# Reading a minibinder's interface with a DUF1573 domain-containing protein

The binder covers a surface of this DUF1573 domain-containing protein that is made mostly of two loops. One is rich in lysine and arginine, flanked by a methionine and a threonine. The other is acidic and polar, and the strands beside it supply a tyrosine and a leucine.

Target sequence: MKSLKGTALIMLIALLIGSGFTNHKKTKQPLHIQIKTILKARELWVNLTFSNQSKQPIYLNKLDIGMSPRLMNKLFLVKEGGQEIAYTGVMVKRRTPTLEDFVLLEPGKSVKTSIRLDQSYAFKPGKHRYIIQYSHYHGSPNDESILNEFTSNPYSFSFSAVPK

Starting binder, a helical miniprotein of 74 residues: MEELSEEERAERRRRLVKEFREKVEELIDRGLYEELEEAAREFMRRYPDLAPPARHIVQMLAGFYEELRRRLSQ

Predicted complex (target, then binder):
Amino acid sequence: MKSLKGTALIMLIALLIGSGFTNHKKTKQPLHIQIKTILKARELWVNLTFSNQSKQPIYLNKLDIGMSPRLMNKLFLVKEGGQEIAYTGVMVKRRTPTLEDFVLLEPGKSVKTSIRLDQSYAFKPGKHRYIIQYSHYHGSPNDESILNEFTSNPYSFSFSAVPK
Amino acid sequence: MEELSEEERAERRRRLVKEFREKVEELIDRGLYEELEEAAREFMRRYPDLAPPARHIVQMLAGFYEELRRRLSQ
């Protein structure tokens, strides 16, 4: 009965396409991430707030939430008109992390960070409009096979990079 | 009803990822980056459910060398 398998596959594909909007409620992540940009004397900064909205503690690697003076790895997806702006910053080599590399975010608690963005992405001279989203994978300090992707909502902003 | 415990399946996953990380570290120490790429692709093909953590390991441990290599070749 090969035609029956083909019919079931077609119905499953149509169901997935038609129900894509309703499935967004099923993927609520335990960490709520707020993002905004601030322009300071031609420097573009990102302010992040990470809020634990679950009943479980969450470990967050300090470098993965921007607890450093500058970006040490790619944390953001930045786009202009649907095209990705390249990350041009450093990518720090890491060893297997220890507990001291993490902050422990208790249920209902938040942590705020602020990090400079303009030196680490290929922003264009002249006024351009961009969309930024935090998107990064977070590992467990106790189990390397567990990996959670945490994202923010997209955030739109304008920026005029200094000409080279 | 289940003959294998979830704990046993979780332990197998931890062991596979740990062994993969150790292989990645060895290949990096030996400067064998083409072999690293091949090993990572094979691991992800063989264990597709572990591809996200495997890719993350490669990005974390080899990303600095990859970026530096690109910068120096420009």
């Amino acid at each position: 009965m090969k035609s029956l398998k083909g019919t079931a596959l077609i119905m499953l594909i149509a169901l997935l396409i038609g129900s894509g909007f309703t499935n967004h409620k099923k993927t609520k992540q335990p960490l709520h991430i707020q993002i905004k940009t601030i322009l300071k004397a031609r420097e573009l900064w990102v302010n992040l707030t990470f809020s634990n909205q679950s009943k479980q503690p969450i470990y967050l690697n300090k470098l993965d939430i921007g607890m450093s003076p500058r970006l040490m790895n790619k944390l953001f997806l930045v786009k202009e008109g649907g095209q990705e702006i390249a990350y041009t910053g450093v990518m720090v080599k890491r060893r297997t992390p220890t507990l001291e590399d993490f902050v422990l975010l208790e249920p209902g608690k938040s942590v705020k960070t602020s990090i400079r963005l303009d030196q680490s992405y290929a922003f264009k001279p002249g006024k351009h409009r961009y969309i930024i989203q935090y998107s990064h994978y977070h590992g467990s300090p106790n189990d390397e096979s567990i990996l959670n992707e945490f994202t923010s909502n997209p955030y739109s902003f304008s920026f005029s990079a200094v000409p080279k | 009803m289940e003959e294998l415990s979830e704990e046993e399946r979780a332990e197998r996953r931890r062991r596979l990822v740990k062994e993969f990380r150790e292989k990645v570290e060895e290949l990096i120490d030996r400067g064998l980056y083409e072999e690293l790429e091949e090993a990572a692709r094979e691991f992800m093909r063989r264990y597709p459910d572990l591809a996200p953590p495997a890719r993350h390991i490669v990005q974390m441990l080899a990303g600095f060398y990859e970026e530096l290599r690109r910068r120096l070749s420009q």

All structures and changes in binding here are computed, not measured. Each variant makes one or more swaps in the binder and is compared with the reference, meaning the best design so far.

At the start, R14, V17 and R21 of the binder's helix 1 meet target D143, E144 and S145. On helix 3, P53, H56 and M60 rest against target S145, L147 and R94 respectively. In the binder loop that follows, F64 and Y65 lie against target K93.

## R13→K, E25→A, L50→K and M60→K

Binder R13 (helix 1) and L50 (a loop) graze target S145, E25 (helix 1) grazes target T96, and M60 rests against target R94. My read on the prediction for these swaps is a probable loss in affinity.

The variant has no reliable bound pose, so its contacts are unknown. A lysine at 60 might be repelled by target R94, but any of the swaps could be responsible.

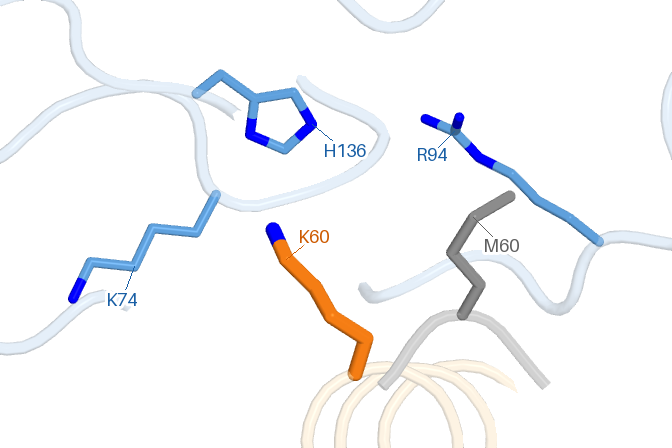
M60→K overlaid on the earlier pose near target K74, R94 and H136, with the old side chain gray, the new one orange and target residues blue. Only one of the repeated predictions is pictured each time, with dashes for its possible hydrogen bonds; a bond that most other predictions lack is treated as absent in the text.

## Y65→Q

This loop tyrosine lies against target K93. With glutamine there, predicted binding drops.

No clear binding mode emerges. An aromatic ring can cover the carbon stretch of a lysine, and glutamine probably offers too little surface to do the same.

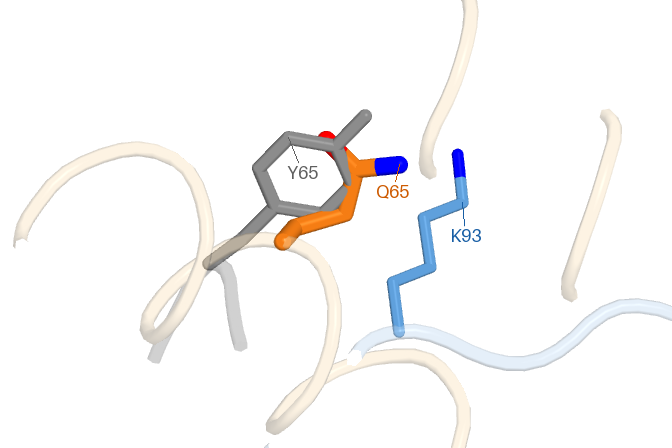
Y65→Q overlaid on the earlier pose beside target K93.

## I57→P

Binder I57, in helix 3, only brushes target E144. Where proline replaces it, modelled affinity slips.

The binder's placement becomes uncertain. Proline lacks the backbone NH needed for helical hydrogen bonding, so it probably distorts helix 3.

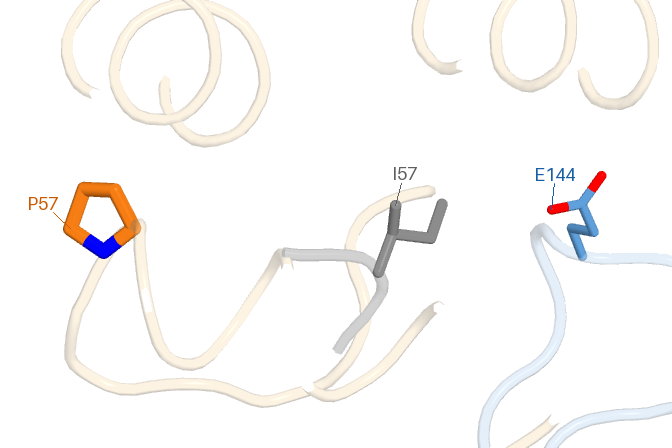
I57→P overlaid on the earlier pose near target E144.

## Y65→K

Here the binder ring lying against target K93 becomes a lysine. According to the prediction, the swap makes the binder worse at holding the target.

There is no dependable pose to inspect. Losing the ring may be enough, as with glutamine, and facing lysines could add repulsion.

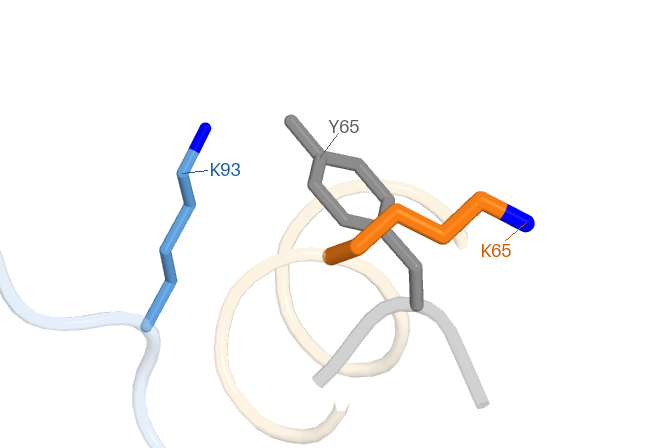
Y65→K overlaid on the earlier pose beside target K93.

## R13→I, R14→I, M60→K and L61→I

On helix 1, R13 grazes target S145 and R14 forms a salt bridge with target D143. On helix 3, M60 rests on target R94, while L61 brushes target K93 and R94. I read the prediction as a likely loss in affinity.

The complex is poorly defined. Removing a salt bridge and adding positive charge by the basic loop are both plausible costs, but they cannot be separated here.

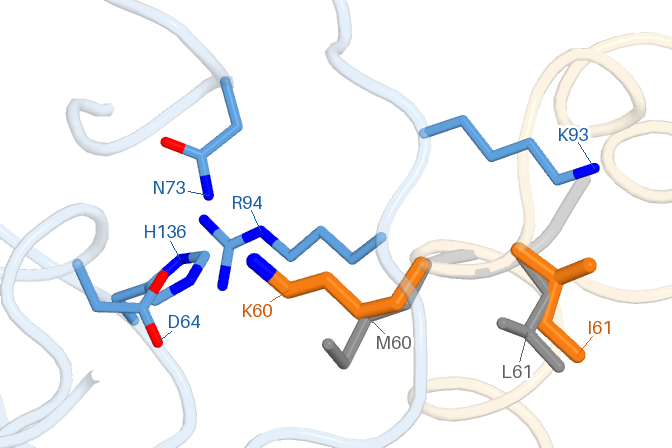
M60→K and L61→I overlaid on the earlier pose among target D64, N73, K93, R94 and H136.

## V17→Y

Binder V17, in helix 1, nestles against target E144 and S145. Given tyrosine instead, computed binding falls.

The new contacts cannot be read with confidence. Valine is compact, and a bulky ring may keep the helix from settling against the acidic loop.

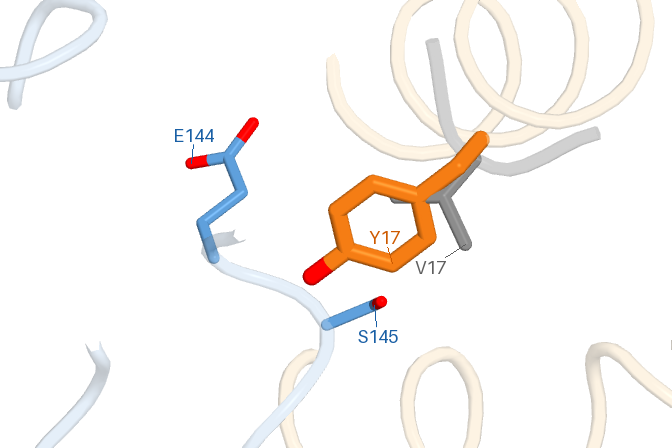
V17→Y beside target E144 and S145.

## Y65→R

Arginine now replaces the binder tyrosine beside target K93. Where this swap is made, predicted affinity slips.

Again no convincing pose appears. Neutral glutamine and both basic replacements fare worse than tyrosine, which points to the missing ring as the shared cause.

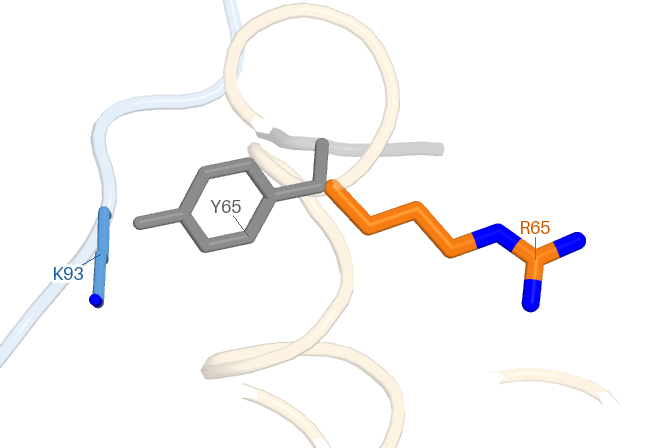
Y65→R overlaid on the earlier pose beside target K93.

## P53→E

Binder P53, early in helix 3, sits against target S145. The prediction has glutamate leaving the binder less able to hold the target.

Its position on the target is unresolved. The swap trades a small, rigid contact for a negative charge, which nearby target E144 may repel.

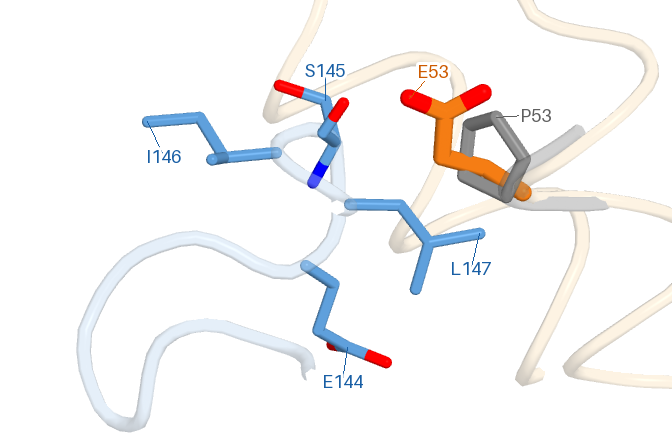
P53→E overlaid on the earlier pose near target E144, S145, I146 and L147.

## M60→A

Binder M60 leans on target R94 from helix 3. My read on the modelled alanine swap is that it probably loses affinity.

No trustworthy pose results. Alanine's lone methyl group presumably gives up the contact with the arginine and offers no polar group in exchange.

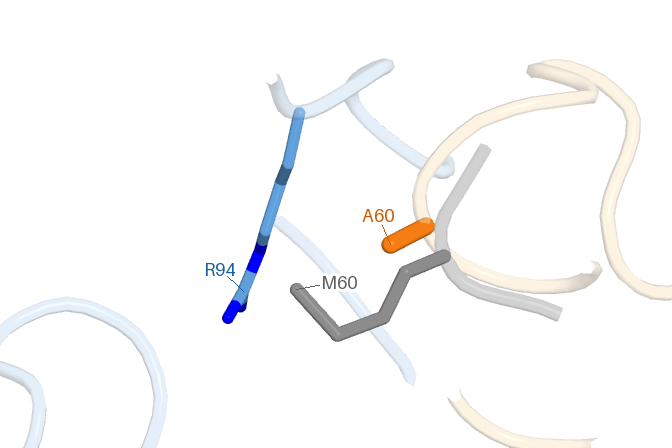
M60→A overlaid on the earlier pose beside target R94.

## L61→E

Binder L61, in helix 3, lightly touches target K93 and R94. With glutamate in its place, predicted binding drops.

The variant finds no settled placement. An acid looks attractive beside a basic loop, but the leucine may help hold the binder's own helices together, a job poorly suited to a charged group.

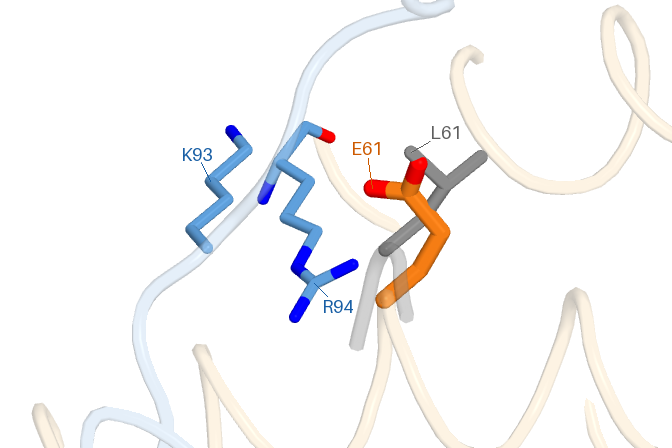
L61→E overlaid on the earlier pose near target K93 and R94.

## R13→A

Binder R13 makes only glancing contact with target S145. Where it is trimmed to alanine, computed affinity declines.

The pose is uncertain, and so light a contact does not explain the loss. Longer-range attraction to the acidic loop is one possibility.

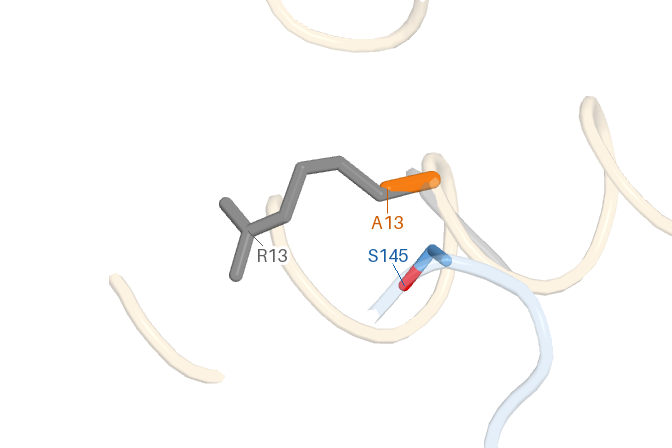
R13→A overlaid on the earlier pose near target S145.

## R21→V

Binder R21, in helix 1, lies against target E144 and forms a salt bridge with it. According to the prediction, valine weakens the binder's hold.

No reliable complex is found. Valine has neither the reach nor the charge to pair with the glutamate, which is the likely cost.

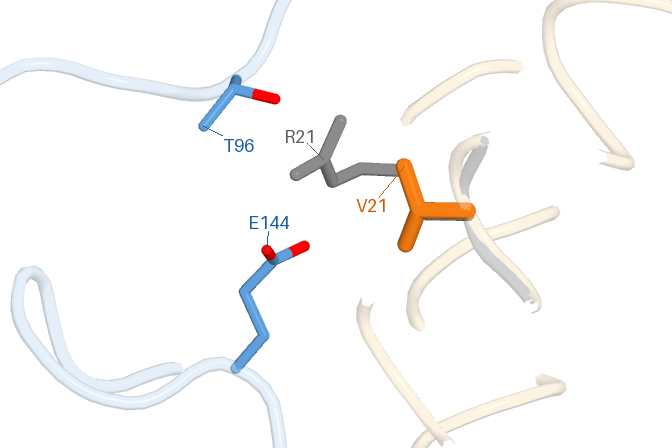
R21→V overlaid on the earlier pose near target T96 and E144.

## M60→N

The reference is still the starting design, with M60 against target R94. My read on the prediction for asparagine is a probable gain in affinity, and this variant becomes the reference.

The pose shifts, leaving N60 just brushing target R94. Binder H56 now meets target Y137, and binder E67 meets target M91. Since alanine fares worse, shortening alone is an unlikely explanation. A compact polar amide may suit the basic loop while letting the binder settle differently.

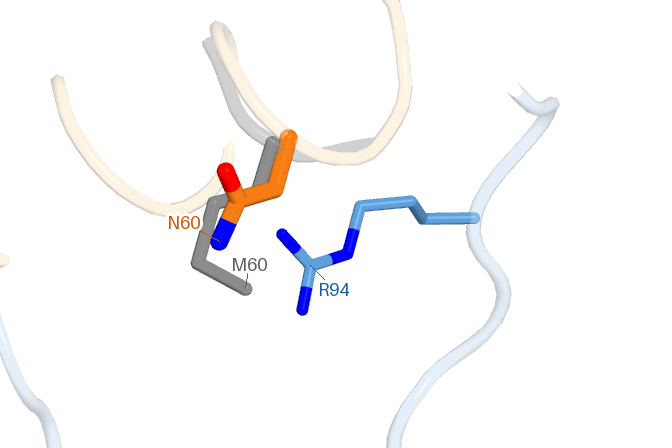
M60→N beside target R94, with the old binder overlaid on the new pose.

## R21→Y

In this reference, binder R21 lies against target T96 and E144, keeping its salt bridge to the latter. Given tyrosine, predicted binding drops sharply.

The binder can no longer be placed with confidence. Neither a small nor a large neutral residue substitutes here, suggesting that arginine's charge and flexible reach matter.

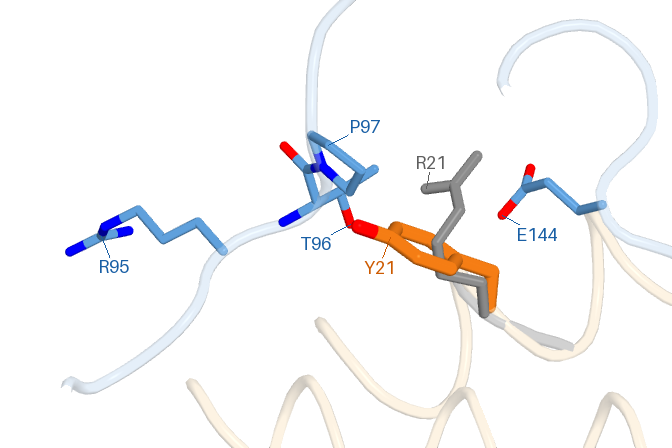
R21→Y overlaid on the earlier pose near target R95, T96, P97 and E144.

## Q74→L

Q74, the binder's C-terminal residue, has no lasting contact with the target. Where it becomes leucine, modelled affinity climbs, and the swap joins M60→N in the reference.

L74 makes no stable target contact either. The pose shifts, however, and binder R69 in helix 4 takes over from E67 against target M91. The effect seems indirect, and the contacts do not reveal its cause.

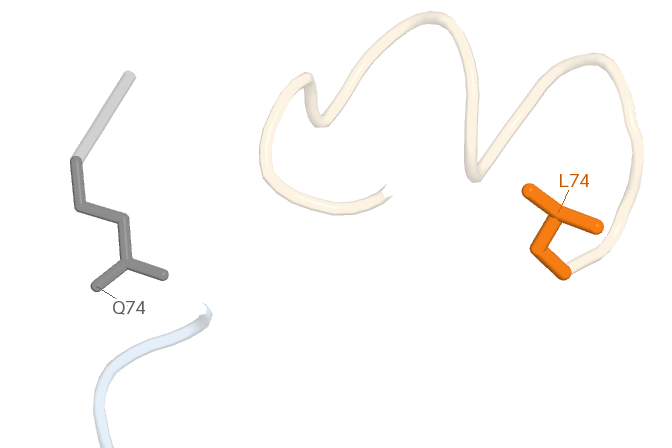
Q74→L with the old binder overlaid on the new pose and no target residue close enough to draw.

## I28→S

Binder I28, in helix 1, skims target K93. According to the prediction, serine makes the binder better at holding the target, so this swap is carried forward too.

S28 hydrogen-bonds to target K93, and the pose moves again. Binder E25 gains packing against target R95 and a hydrogen bond to the backbone of target T96, while binder D29 forms a salt bridge with target R95. Binder R21 loses its packing against target E144. The small polar side chain probably lets helix 1 engage the basic loop more closely.

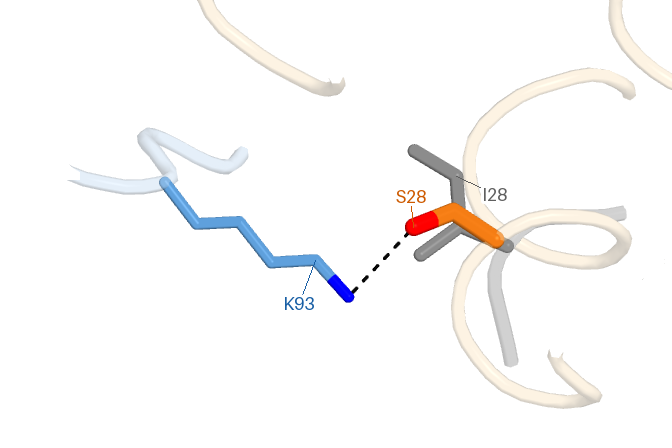
I28→S beside target K93.

## R13→V, E25→Q, I57→M and R69→Q

Binder E25 lies against target R95 and T96, hydrogen-bonding to the threonine's backbone and side chain. Binder R69 rests on target M91, while R13 and I57 graze target S145 and E144 respectively. I read the prediction as a large loss in affinity, so the reference stands.

No credible pose remains. Neutralizing E25 beside the basic loop may contribute, as may losing R13 or shortening R69, but no single cause is isolated.

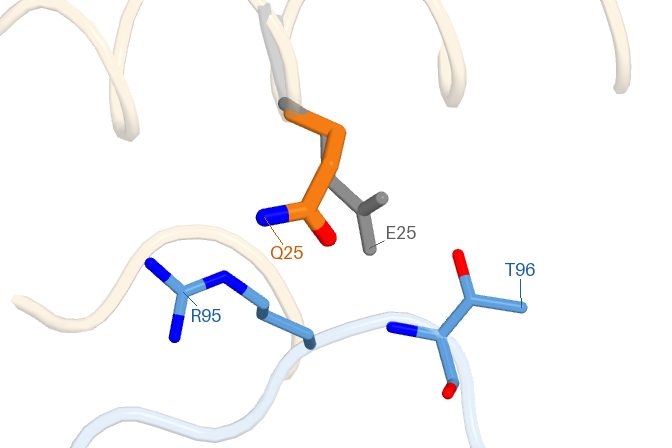
E25→Q overlaid on the earlier pose beside target R95 and T96.

## E25→H, H56→I, I57→N and G63→Y

Binder E25 engages target R95 and T96, and H56 sits against target Y137 and L147. Binder I57 brushes target E144, and G63, in a loop, brushes target M91. Given these swaps, computed binding falls steeply, and none is kept.

The bound arrangement is unclear. Contacts on both helices are at risk, and tyrosine may not fit where glycine does, so several causes are possible.

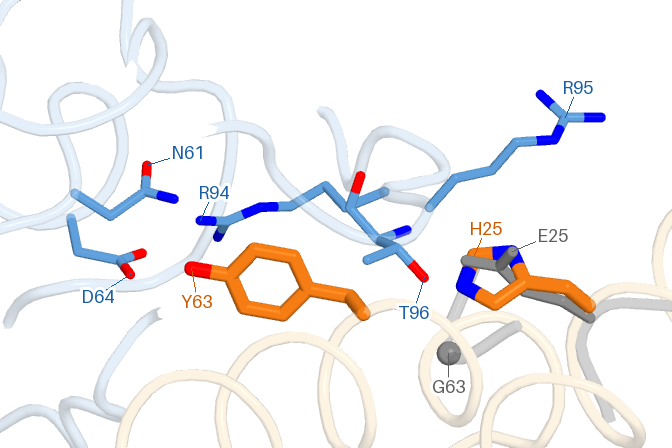
G63→Y and E25→H overlaid on the earlier pose among target N61, D64, R94, R95 and T96.

## R14→K, E25→D, E38→A and Q59→L

Binder R14 forms a salt bridge with target D143, and E25 engages target R95 and T96. E38, in helix 2, has no persistent target contact, and Q59, in helix 3, grazes target M91. Where these swaps are made, predicted affinity climbs, and the variant becomes the reference.

K14 still lies against target D143, without the salt bridge. D25 keeps a hydrogen bond to target T96 but loses the packing and the backbone bond, and A38 stays out of the interface. L59 now sits against target M91. That nonpolar pairing might outweigh the lost contacts, though the gain can only be credited to the swaps together.

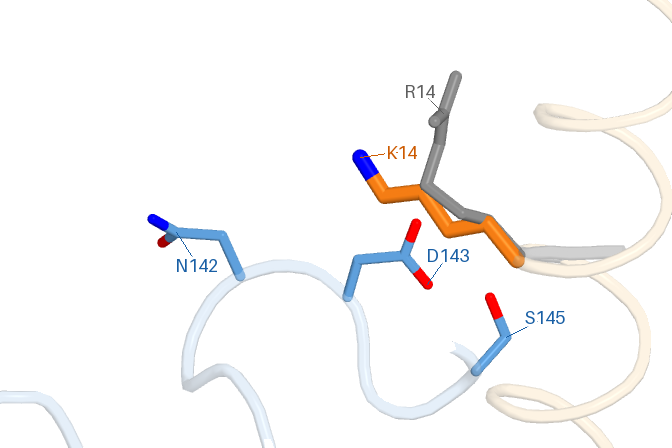
R14→K near target N142, D143 and S145.

## The resulting design

The best design overall carries R14→K, E25→D, I28→S, E38→A, Q59→L, M60→N and Q74→L. It is predicted to bind far better than the start, with a confidently modelled interface.

Final sequence: MEELSEEERAERRKRLVKEFREKVDELSDRGLYEELEAAAREFMRRYPDLAPPARHIVLNLAGFYEELRRRLSL

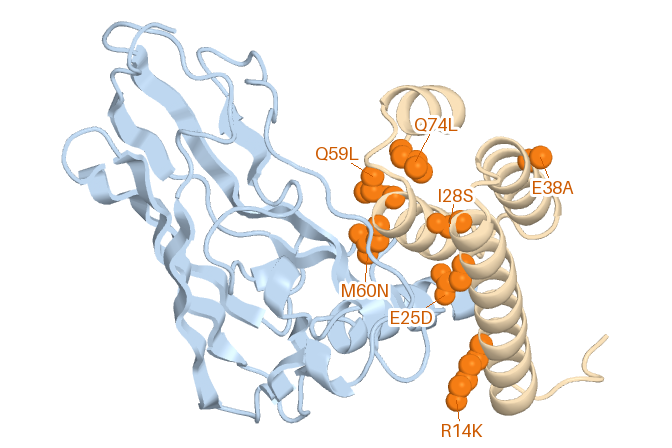
The whole final complex, with the target pale blue, the binder pale orange and side chains that differ from the start as orange spheres.

## What this target wants from a binder

At the acidic loop, the predictions favor positive charge alongside compact packing. Binder R21 pairs with target E144 and hydrogen-bonds to target T96, while K14 meets target D143. Binder V17, P53 and I57 supply nonpolar surface around target E144 and S145, and H56 covers target Y137 and L147 on the adjoining strands.

At the basic loop, they favor short polar or acidic side chains. Binder D25, S28 and D29 engage target T96, K93 and R95 respectively. In the final model, binder N60 lies against target R94, their backbones hydrogen-bonded. Larger side chains surround these contacts: binder L59, F64 and R69 cover target M91, F64 also meets target K93, and L61 meets target R95.

The predictions disfavor bulk at binder position 17, neutral residues at 21, glutamate at 53 or 61, proline at 57 and alanine at 13 or 60. They also favor keeping Y65: it is not among the final design's main contacts, but every replacement tried in the starting design lowers predicted binding.